# Minibinder variants against an RNA 2',3'-cyclic phosphodiesterase

A phenylalanine next to a proline, offering a nonpolar patch on an arginine-rich surface, is the most distinctive residue of this site on the RNA 2',3'-cyclic phosphodiesterase from Chloroflexota.

Target sequence: MPTYRLFIAINPPHDLLEALQTAQRHLQRKLAGYPLRWSRPEGIHLTLKFLGETDTARIDAITEALTAVAARHTAFELPVGGLGMFPNARRPNVLWVGVADEARRLRHLAADVDKAVARLGWSREKRPFNGHLTLARVKKQAGSRERRELGEQVLSLRGYEKLGVLPVHTIHLMRSQLHPDGAIYTELHAVDLTGRRRD

Starting minibinder, 76 residues: MMNLTEENQLELLEDMRQFAKERLNETKGNISEEELIDEAYDFLIKDEPFEGLQFSDFKAYVKEQKEKGLISLEYQ

This is the structural model for those sequences.
């Protein structure tokens, strides 16, 4: 059976992608000279769960599980803003922008997705969920001093606190195909949040 | 379960060796094995080709390589 590299994500709408692209262009100028690889704007997403290499025979079961999860959640919106780095500013590898999840709706959605696919055999994620939108990655060859300097530079930046809004009304089953020029993402299924709010 | 090619597994092993050596030297061994593995996951796995590897699978892989003597997680 063929396998696909799968993940479950929320995809930004066009207007947010444009705002993120504008932020990336400004950051590219501010961070010129650092060895960064920038995400293609059309590929920016918020990952809920990585599934890894997955037998394609399992796609229907995964989609059914996601549909059940989606039925328990109402749609919501997340403010997008705030630069961050993984693992930290002292040794950054990933540059991202965050989301505000005051009502914990994103966290609860991610936890339900994790639980649903765990029932199908995936390992539970024990680490805290951190909702983010990756903007760039540091190239492997960057040295420790260069990473520290990049981190300090990023911490000094201002103007990225409010970049837009991420509507969360659909979750997507995505395929990732690794290529030398970066990953190519293909949507396999989209599942709408159909839960009801009591108020 | 590790869903990596043999070439990518060797790359991950070498990357982990380099990370561990550098981090152990920086802390003079004042970092636990669990902390070292946790930090390595955040640093190494957040990029291609390793993005999507589960923490539990990464941790098991690293411990297996340590048992085989292919990596040291202790300060010299």
């Amino acid at each position: 059976m063929p396998t696909y590299r799968l993940f479950i994500a929320i995809n930004p709408p066009h207007d947010l992608l444009e705002a993120l692209q504008t932020a990336q262009r400004h950051l590219q100028r501010k961070l010129a000279g650092y060895p960064l690889r920038w995400s293609r704007p059309e590929g920016i997403h918020l990952t809920l769960k990585f599934l890894g290499e997955t037998d394609t025979a399992r796609i229907d079961a995964i989609t059914e599980a996601l549909t059940a999860v989606a039925a328990r959640h109402t749609a919501f919106e997340l403010p997008v803003g705030g630069l961050g780095m993984f693992p930290n500013a002292r040794r950054p590898n990933v540059l991202w922008v965050g989301v505000a999840d005051e009502a914990r709706r994103l966290r609860h959605l991610a936890a339900d997705v994790d639980k649903a696919v765990a029932r199908l055999g995936w390992s539970r994620e024990k680490r805290p969920f951190n909702g983010h939108l990756t903007l760039a990655r540091v190239k492997k060859q960057a040295g420790s001093r260069e990473r520290r300097e990049l981190g300090e530079q990023v911490l000094s930046l201002r103007g990225y606190e409010k970049l837009g809004v991420l509507p969360v009304h659909t979750i997507h089953l995505m395929r990732s195909q690794l290529h030398p020029d970066g990953a190519i993402y293909t949507e396999l299924h989209a599942v709408d949040l159909t839960g009801r709010r009591r108020d | 379960m590790m869903n990596l090619t043999e070439e990518n597994q060797l790359e991950l092993l070498e990357d982990m060796r380099q990370f561990a050596k550098e981090r152990l030297n920086e802390t003079k061994g004042n970092i636990s094995e669990e902390e070292l593995i946790d930090e390595a996951y955040d640093f190494l796995i957040k990029d291609e080709p390793f993005e999507g590897l589960q923490f539990s699978d990464f941790k098991a892989y690293v411990k297996e390589q340590k048992e085989k003597g292919l990596i040291s997680l202790e300060y010299q």

That phenylalanine is target F86. Each candidate was made from the reference, the best design up to that point, and compared with it. All structures and binding outcomes were predicted by computer, and none was measured.

## 1. F19W

F19, in binder helix 1, became tryptophan. The starting design had no reliable placement on the target, so its contacts were unknown. The mutation was predicted to be damaging. The candidate could not be placed either, leaving no structural explanation.

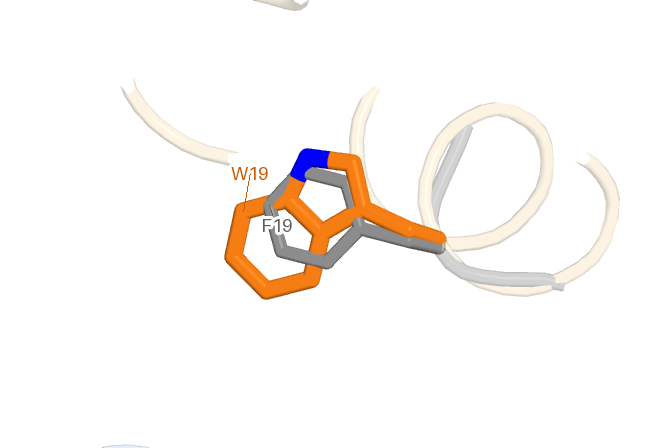
F19W, with the old side chain gray and the new one orange; target residues, blue in close-ups, are too distant to appear here. Each close-up shows one of several predicted models, with close polar atoms joined by dashes; some don't hold up in repeat predictions, and the text doesn't count them.

## 2. G52L

Leucine replaced the binder's loop residue G52, which likewise had no assignable contacts. This was predicted to be advantageous, and the candidate became the reference. The binder now had a defined position, with L52 grazing target R5 and F50. Added nonpolar surface or a less flexible loop may have helped.

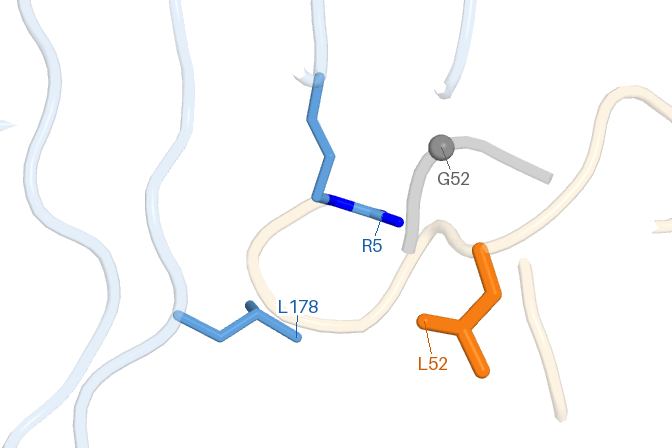
G52L near target R5 and L178, with the old binder overlaid on the new pose.

## 3. S56D

S56, in binder helix 3, hydrogen-bonded to target S123 and was changed to aspartate. The prediction was strongly damaging, and the binder lost its reliable placement. In this arrangement, a carboxylate may have been a poor substitute for a small hydroxyl that can donate a hydrogen bond.

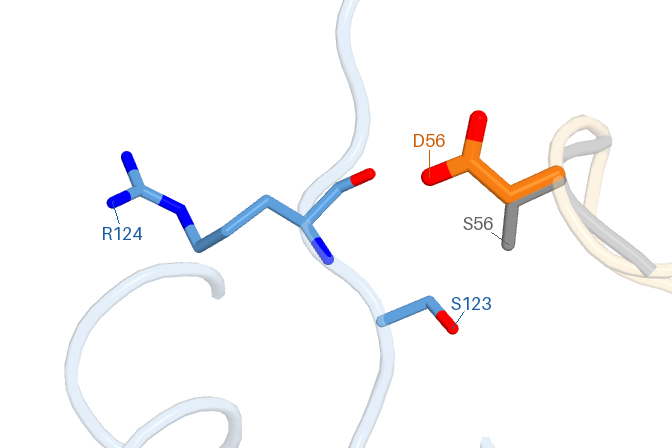
S56D overlaid on the reference pose, beside target S123 and R124.

## 4. Q18K and E51Q

Two binder mutations came together: Q18K in helix 1 and E51Q in the loop. Q18 had no persistent contact, while E51 rested against target F50 and hydrogen-bonded through its backbone to target R5. The pair was predicted to be advantageous, and both were carried forward. Contacts at both positions were unchanged, so they did not explain the gain, and neither mutation could be credited alone.

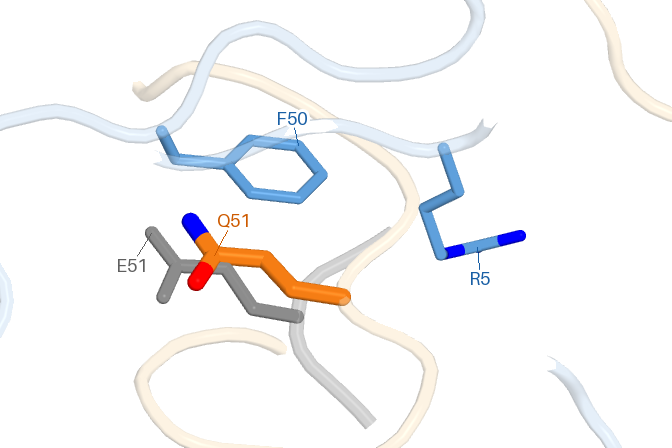
E51Q with target R5 and F50.

## 5. F55A

Alanine replaced F55 in binder helix 3, removing a ring that lay against target R127. This was predicted to be damaging, and F55 stayed. A55 still touched target R127, now joined by binder Y41, and binder N3 gained a hydrogen bond to the target E53 backbone. However, binder D38 lost its salt bridge to target R127, suggesting that the ring had helped position the arginine.

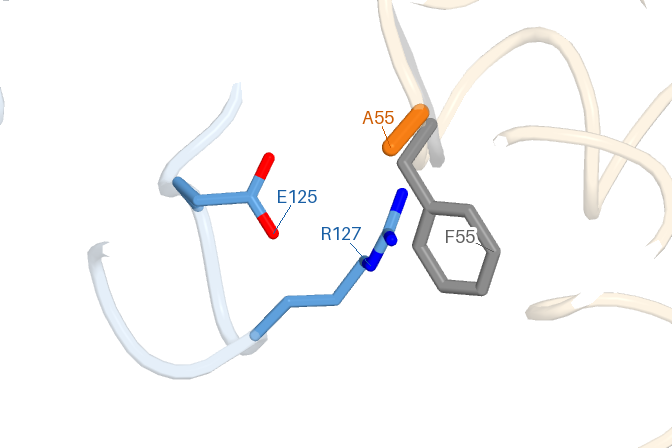
F55A with target E125 and R127.

## 6. K46H

K46, in binder helix 2, became histidine. The lysine had touched target F86 while holding its positive charge near target R127. Predicted to be strongly advantageous, this candidate became the reference.

H46 lay against target F86 and P87 and made a backbone hydrogen bond to target R137. The binder shifted, forming hydrogen bonds from its K18, E26 and D47 to the target's A142 backbone, S144 and N93, respectively. Binder D38 and D42 gave up their salt bridges to target R127. A compact, mostly neutral ring probably suited the nonpolar patch and relieved charge repulsion.

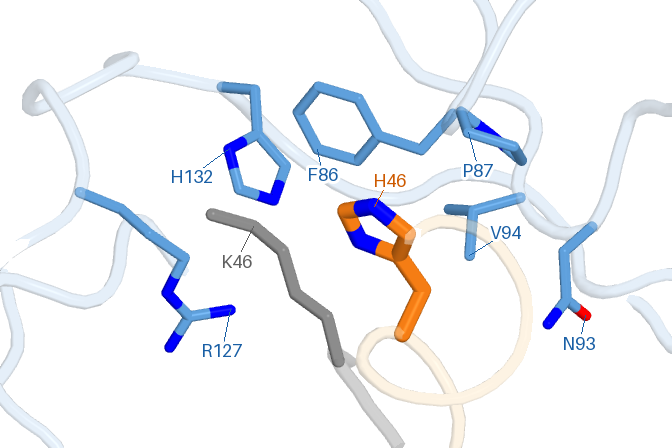
K46H among target F86, P87, N93, V94, R127 and H132.

## 7. L52F

The binder's loop residue L52, which leaned on target F50, was enlarged to phenylalanine. The mutation was predicted to be tolerated, with no clear gain, so leucine remained. F52 contacted target G52 instead. Among other changes, binder H46 exchanged target P87 for V94, and binder Q51 lost a backbone hydrogen bond to target R127. Gains and losses plausibly cancelled.

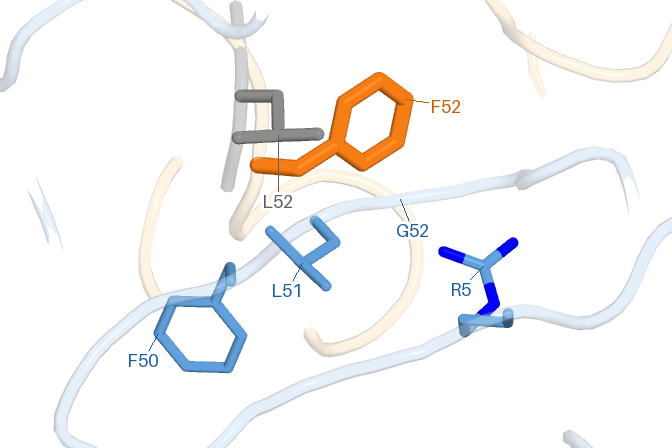
L52F with target R5, F50, L51 and G52.

## 8. S56D

Aspartate again replaced binder S56, which in the current reference had no lasting target contact. This time the prediction was neutral, and the reference was kept. D56 had no lasting contact either. The contrast with candidate 3 suggested that this substitution mattered only while the serine was engaged with the target.

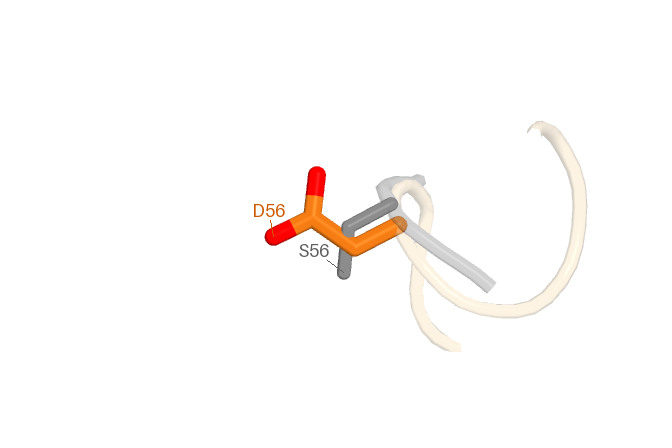
S56D, with no target residue near enough to draw.

## 9. F43S and H46Y

Binder helix 2 received F43S and H46Y. F43 had nestled among target P87, R91, N93 and R147, and H46 had touched target F86 and P87. Together the mutations were predicted to be severely damaging.

S43 kept only the backbone hydrogen bond to target N93. Y46 touched target F86, V94 and H132 and retained the backbone bond to target R137. The binder moved, losing hydrogen bonds from its K18, D47 and E48. Removal of the F43 ring was a plausible cause, although the bulkier tyrosine could also have contributed.

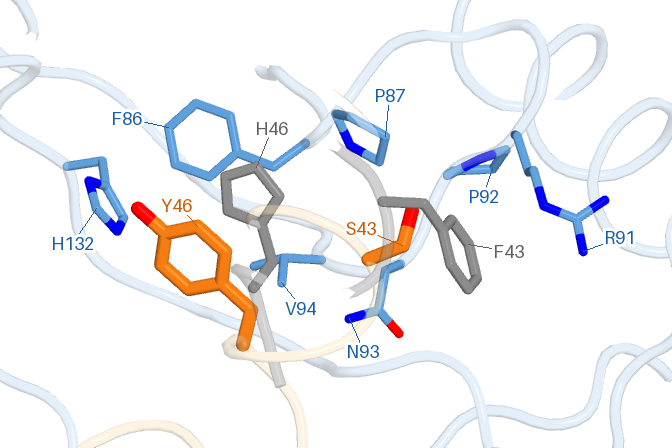
F43S and H46Y with target F86, P87, R91, N93, V94 and H132.

## 10. E22W and I45D

E22W in binder helix 1 was paired with I45D in helix 2. E22 had formed a salt bridge with target R91 and touched target S144, whereas I45 only brushed target R127. A strongly damaging effect was predicted, with no dependable binding position. The lost charge pair, the tryptophan's bulk or a helix weakened by aspartate could each have been responsible.

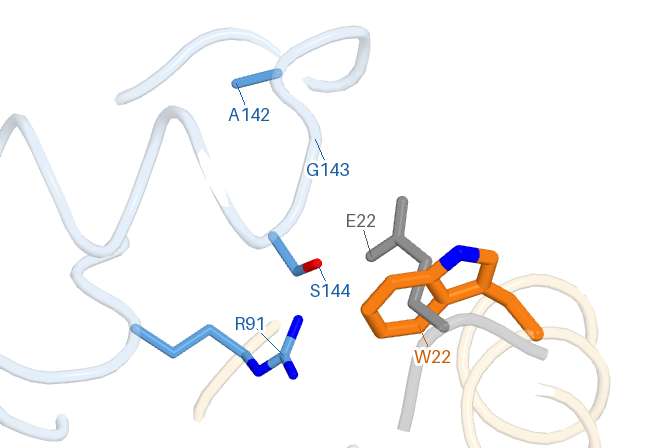
E22W overlaid on the reference pose, near target R91, A142, G143 and S144.

## 11. F43V

Binder F43 alone was changed to valine, removing the ring from among target P87, R91, N93 and R147. The mutation was predicted to be highly damaging, and the binder could no longer be placed reliably. Hydrophobicity alone seemed insufficient: valine is shorter, favors helices less and offers no flat face to proline or arginine.

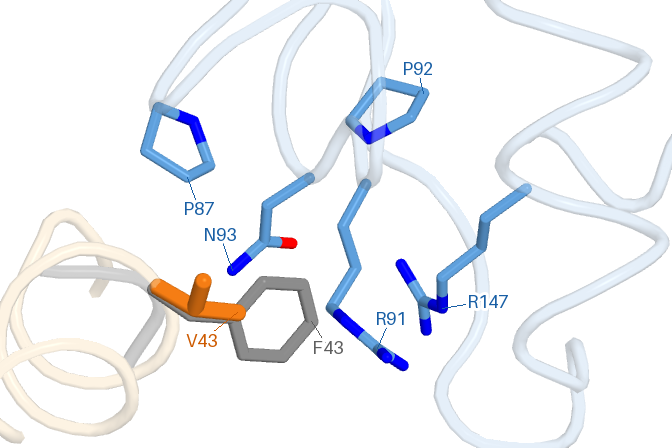
F43V overlaid on the reference pose, among target P87, R91, P92, N93 and R147.

## 12. E48D

The binder's loop residue E48 was shortened to aspartate. It had lain along target R137 and L178, hydrogen-bonding to target Y185 and, through its backbone, to target R5. Although charge was preserved, the change was predicted to be severely damaging. D48 retained only the contact with target R137, and the binder shifted, losing hydrogen bonds from its K18 and E26. Glutamate's extra reach was probably needed.

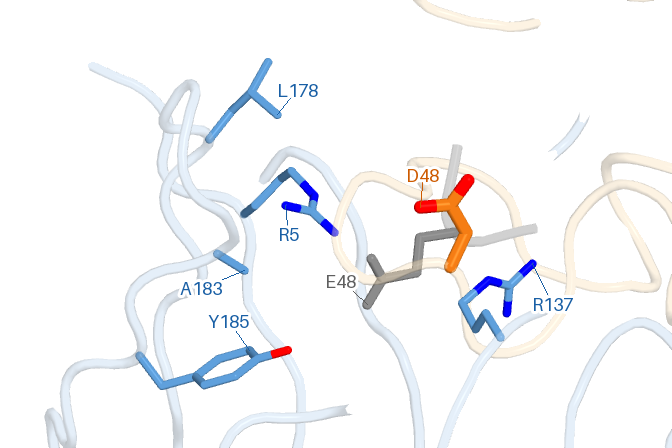
E48D with target R5, R137, L178, A183 and Y185.

## 13. E22L

Leucine replaced binder E22, which had paired with target R91 and touched target S144. The predicted effect was strongly damaging. L22 merely grazed target S144, the binder moved, and its K18 lost the hydrogen bond to target A142. This single mutation pointed to the salt bridge as an anchor for helix 1.

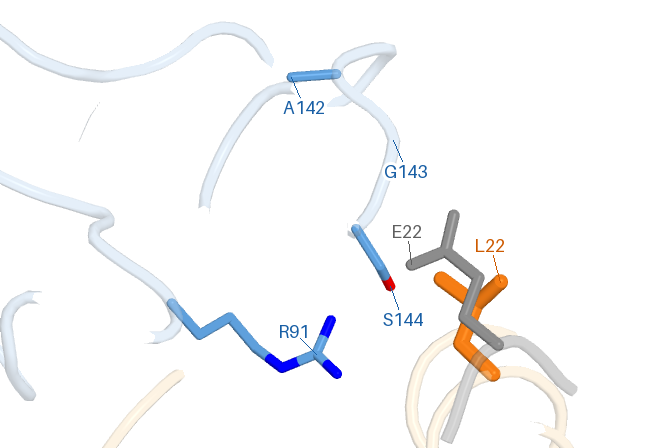
E22L with target R91, A142, G143 and S144.

## 14. E22W and Q54D

E22W was combined with Q54D in the binder's loop. E22 had engaged target R91 and S144, while Q54 scarcely reached target K126. The combination was predicted to be very damaging, and no reliable complex emerged. Loss of the salt bridge would fit candidates 10 and 13, but the effect of Q54D was not isolated.

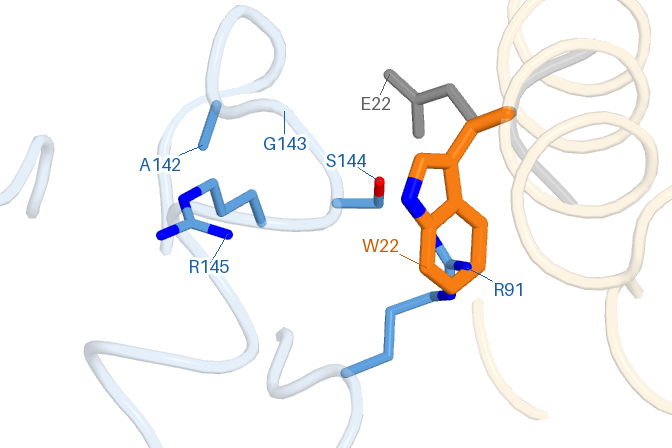
E22W overlaid on the reference pose, near target R91 and A142 through R145.

## 15. Q51W

Tryptophan replaced the binder's loop residue Q51. The glutamine had touched target F50 and hydrogen-bonded to target R5 and, through its backbone, to target R127. The substitution was predicted to be heavily damaging. W51 only skimmed target R5, and the displaced binder lost its K18 and E26 hydrogen bonds, though its D38 regained the salt bridge to target R127. The indole was probably too large to reproduce glutamine's polar contacts.

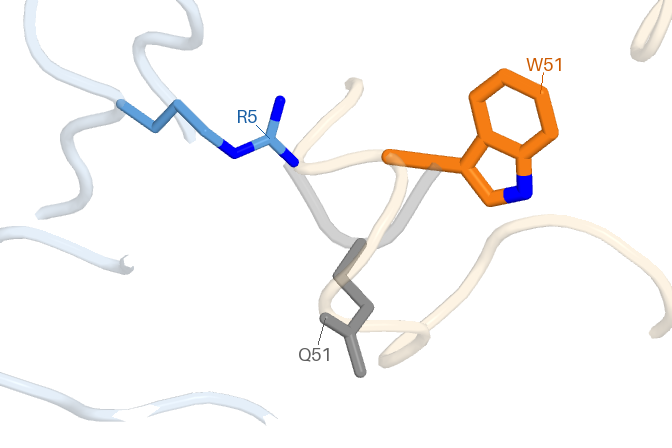
Q51W beside target R5, with the old binder overlaid on the new pose.

## 16. E22K and F43L

E22K reversed the binder charge facing target R91 and S144, and F43L removed the ring lying among target P87, R91, N93 and R147. The pair was predicted to be severely damaging. The binder sat differently, with K22 making no stable contact and L43 meeting target L178, H179 and P180. Repulsion from target R91 and lost aromatic packing may both have contributed.

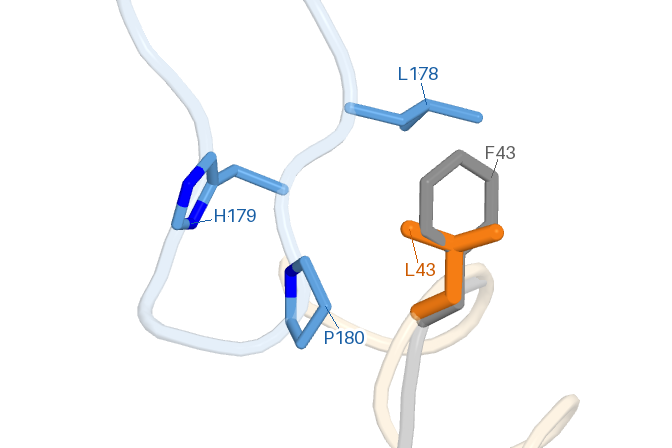
F43L near target L178, H179 and P180, with the old binder overlaid on the new pose.

## The resulting design and the target's preferences

Candidate 6 was the best overall. It carried Q18K, K46H, E51Q and G52L, and its predicted binding was far better than that of the start.

Final sequence: MMNLTEENQLELLEDMRKFAKERLNETKGNISEEELIDEAYDFLIHDEPFQLLQFSDFKAYVKEQKEKGLISLEYQ

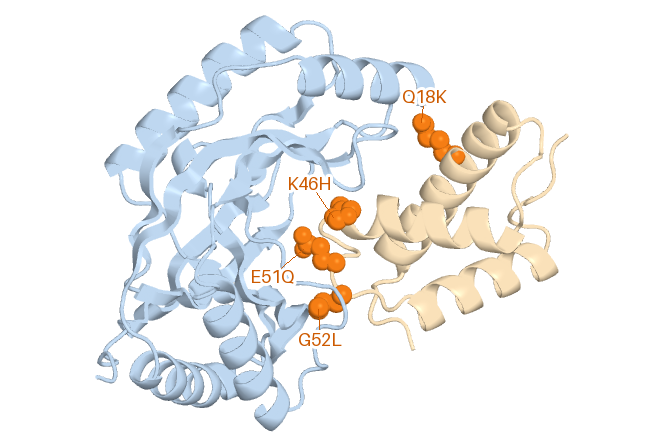
The final complex, with the target pale blue, the binder pale orange and the side chains that differ from the start as orange spheres.

In binder helix 2, the predictions favored phenylalanine at 43 and a compact, mostly neutral ring at 46, covering the patch around target F86 and P87. In helix 1, they favored glutamate at 22 opposite target R91. Binder E26 also paired with that arginine, and binder E11 and D15 with target K140, but those positions were not varied.

In the binder's loop, the predictions favored glutamate's full length at 48, glutamine at 51 and a nonpolar residue at 52, where leucine and phenylalanine performed alike. Binder position 56 accepted aspartate once it was out of contact.

The predictions argued against shrinking binder F43, E48 or F55, removing the acid at 22, keeping lysine at 46, or placing tryptophan at 19 or 51. Even on this basic surface, they favored acidic side chains only where length and position suited a particular partner.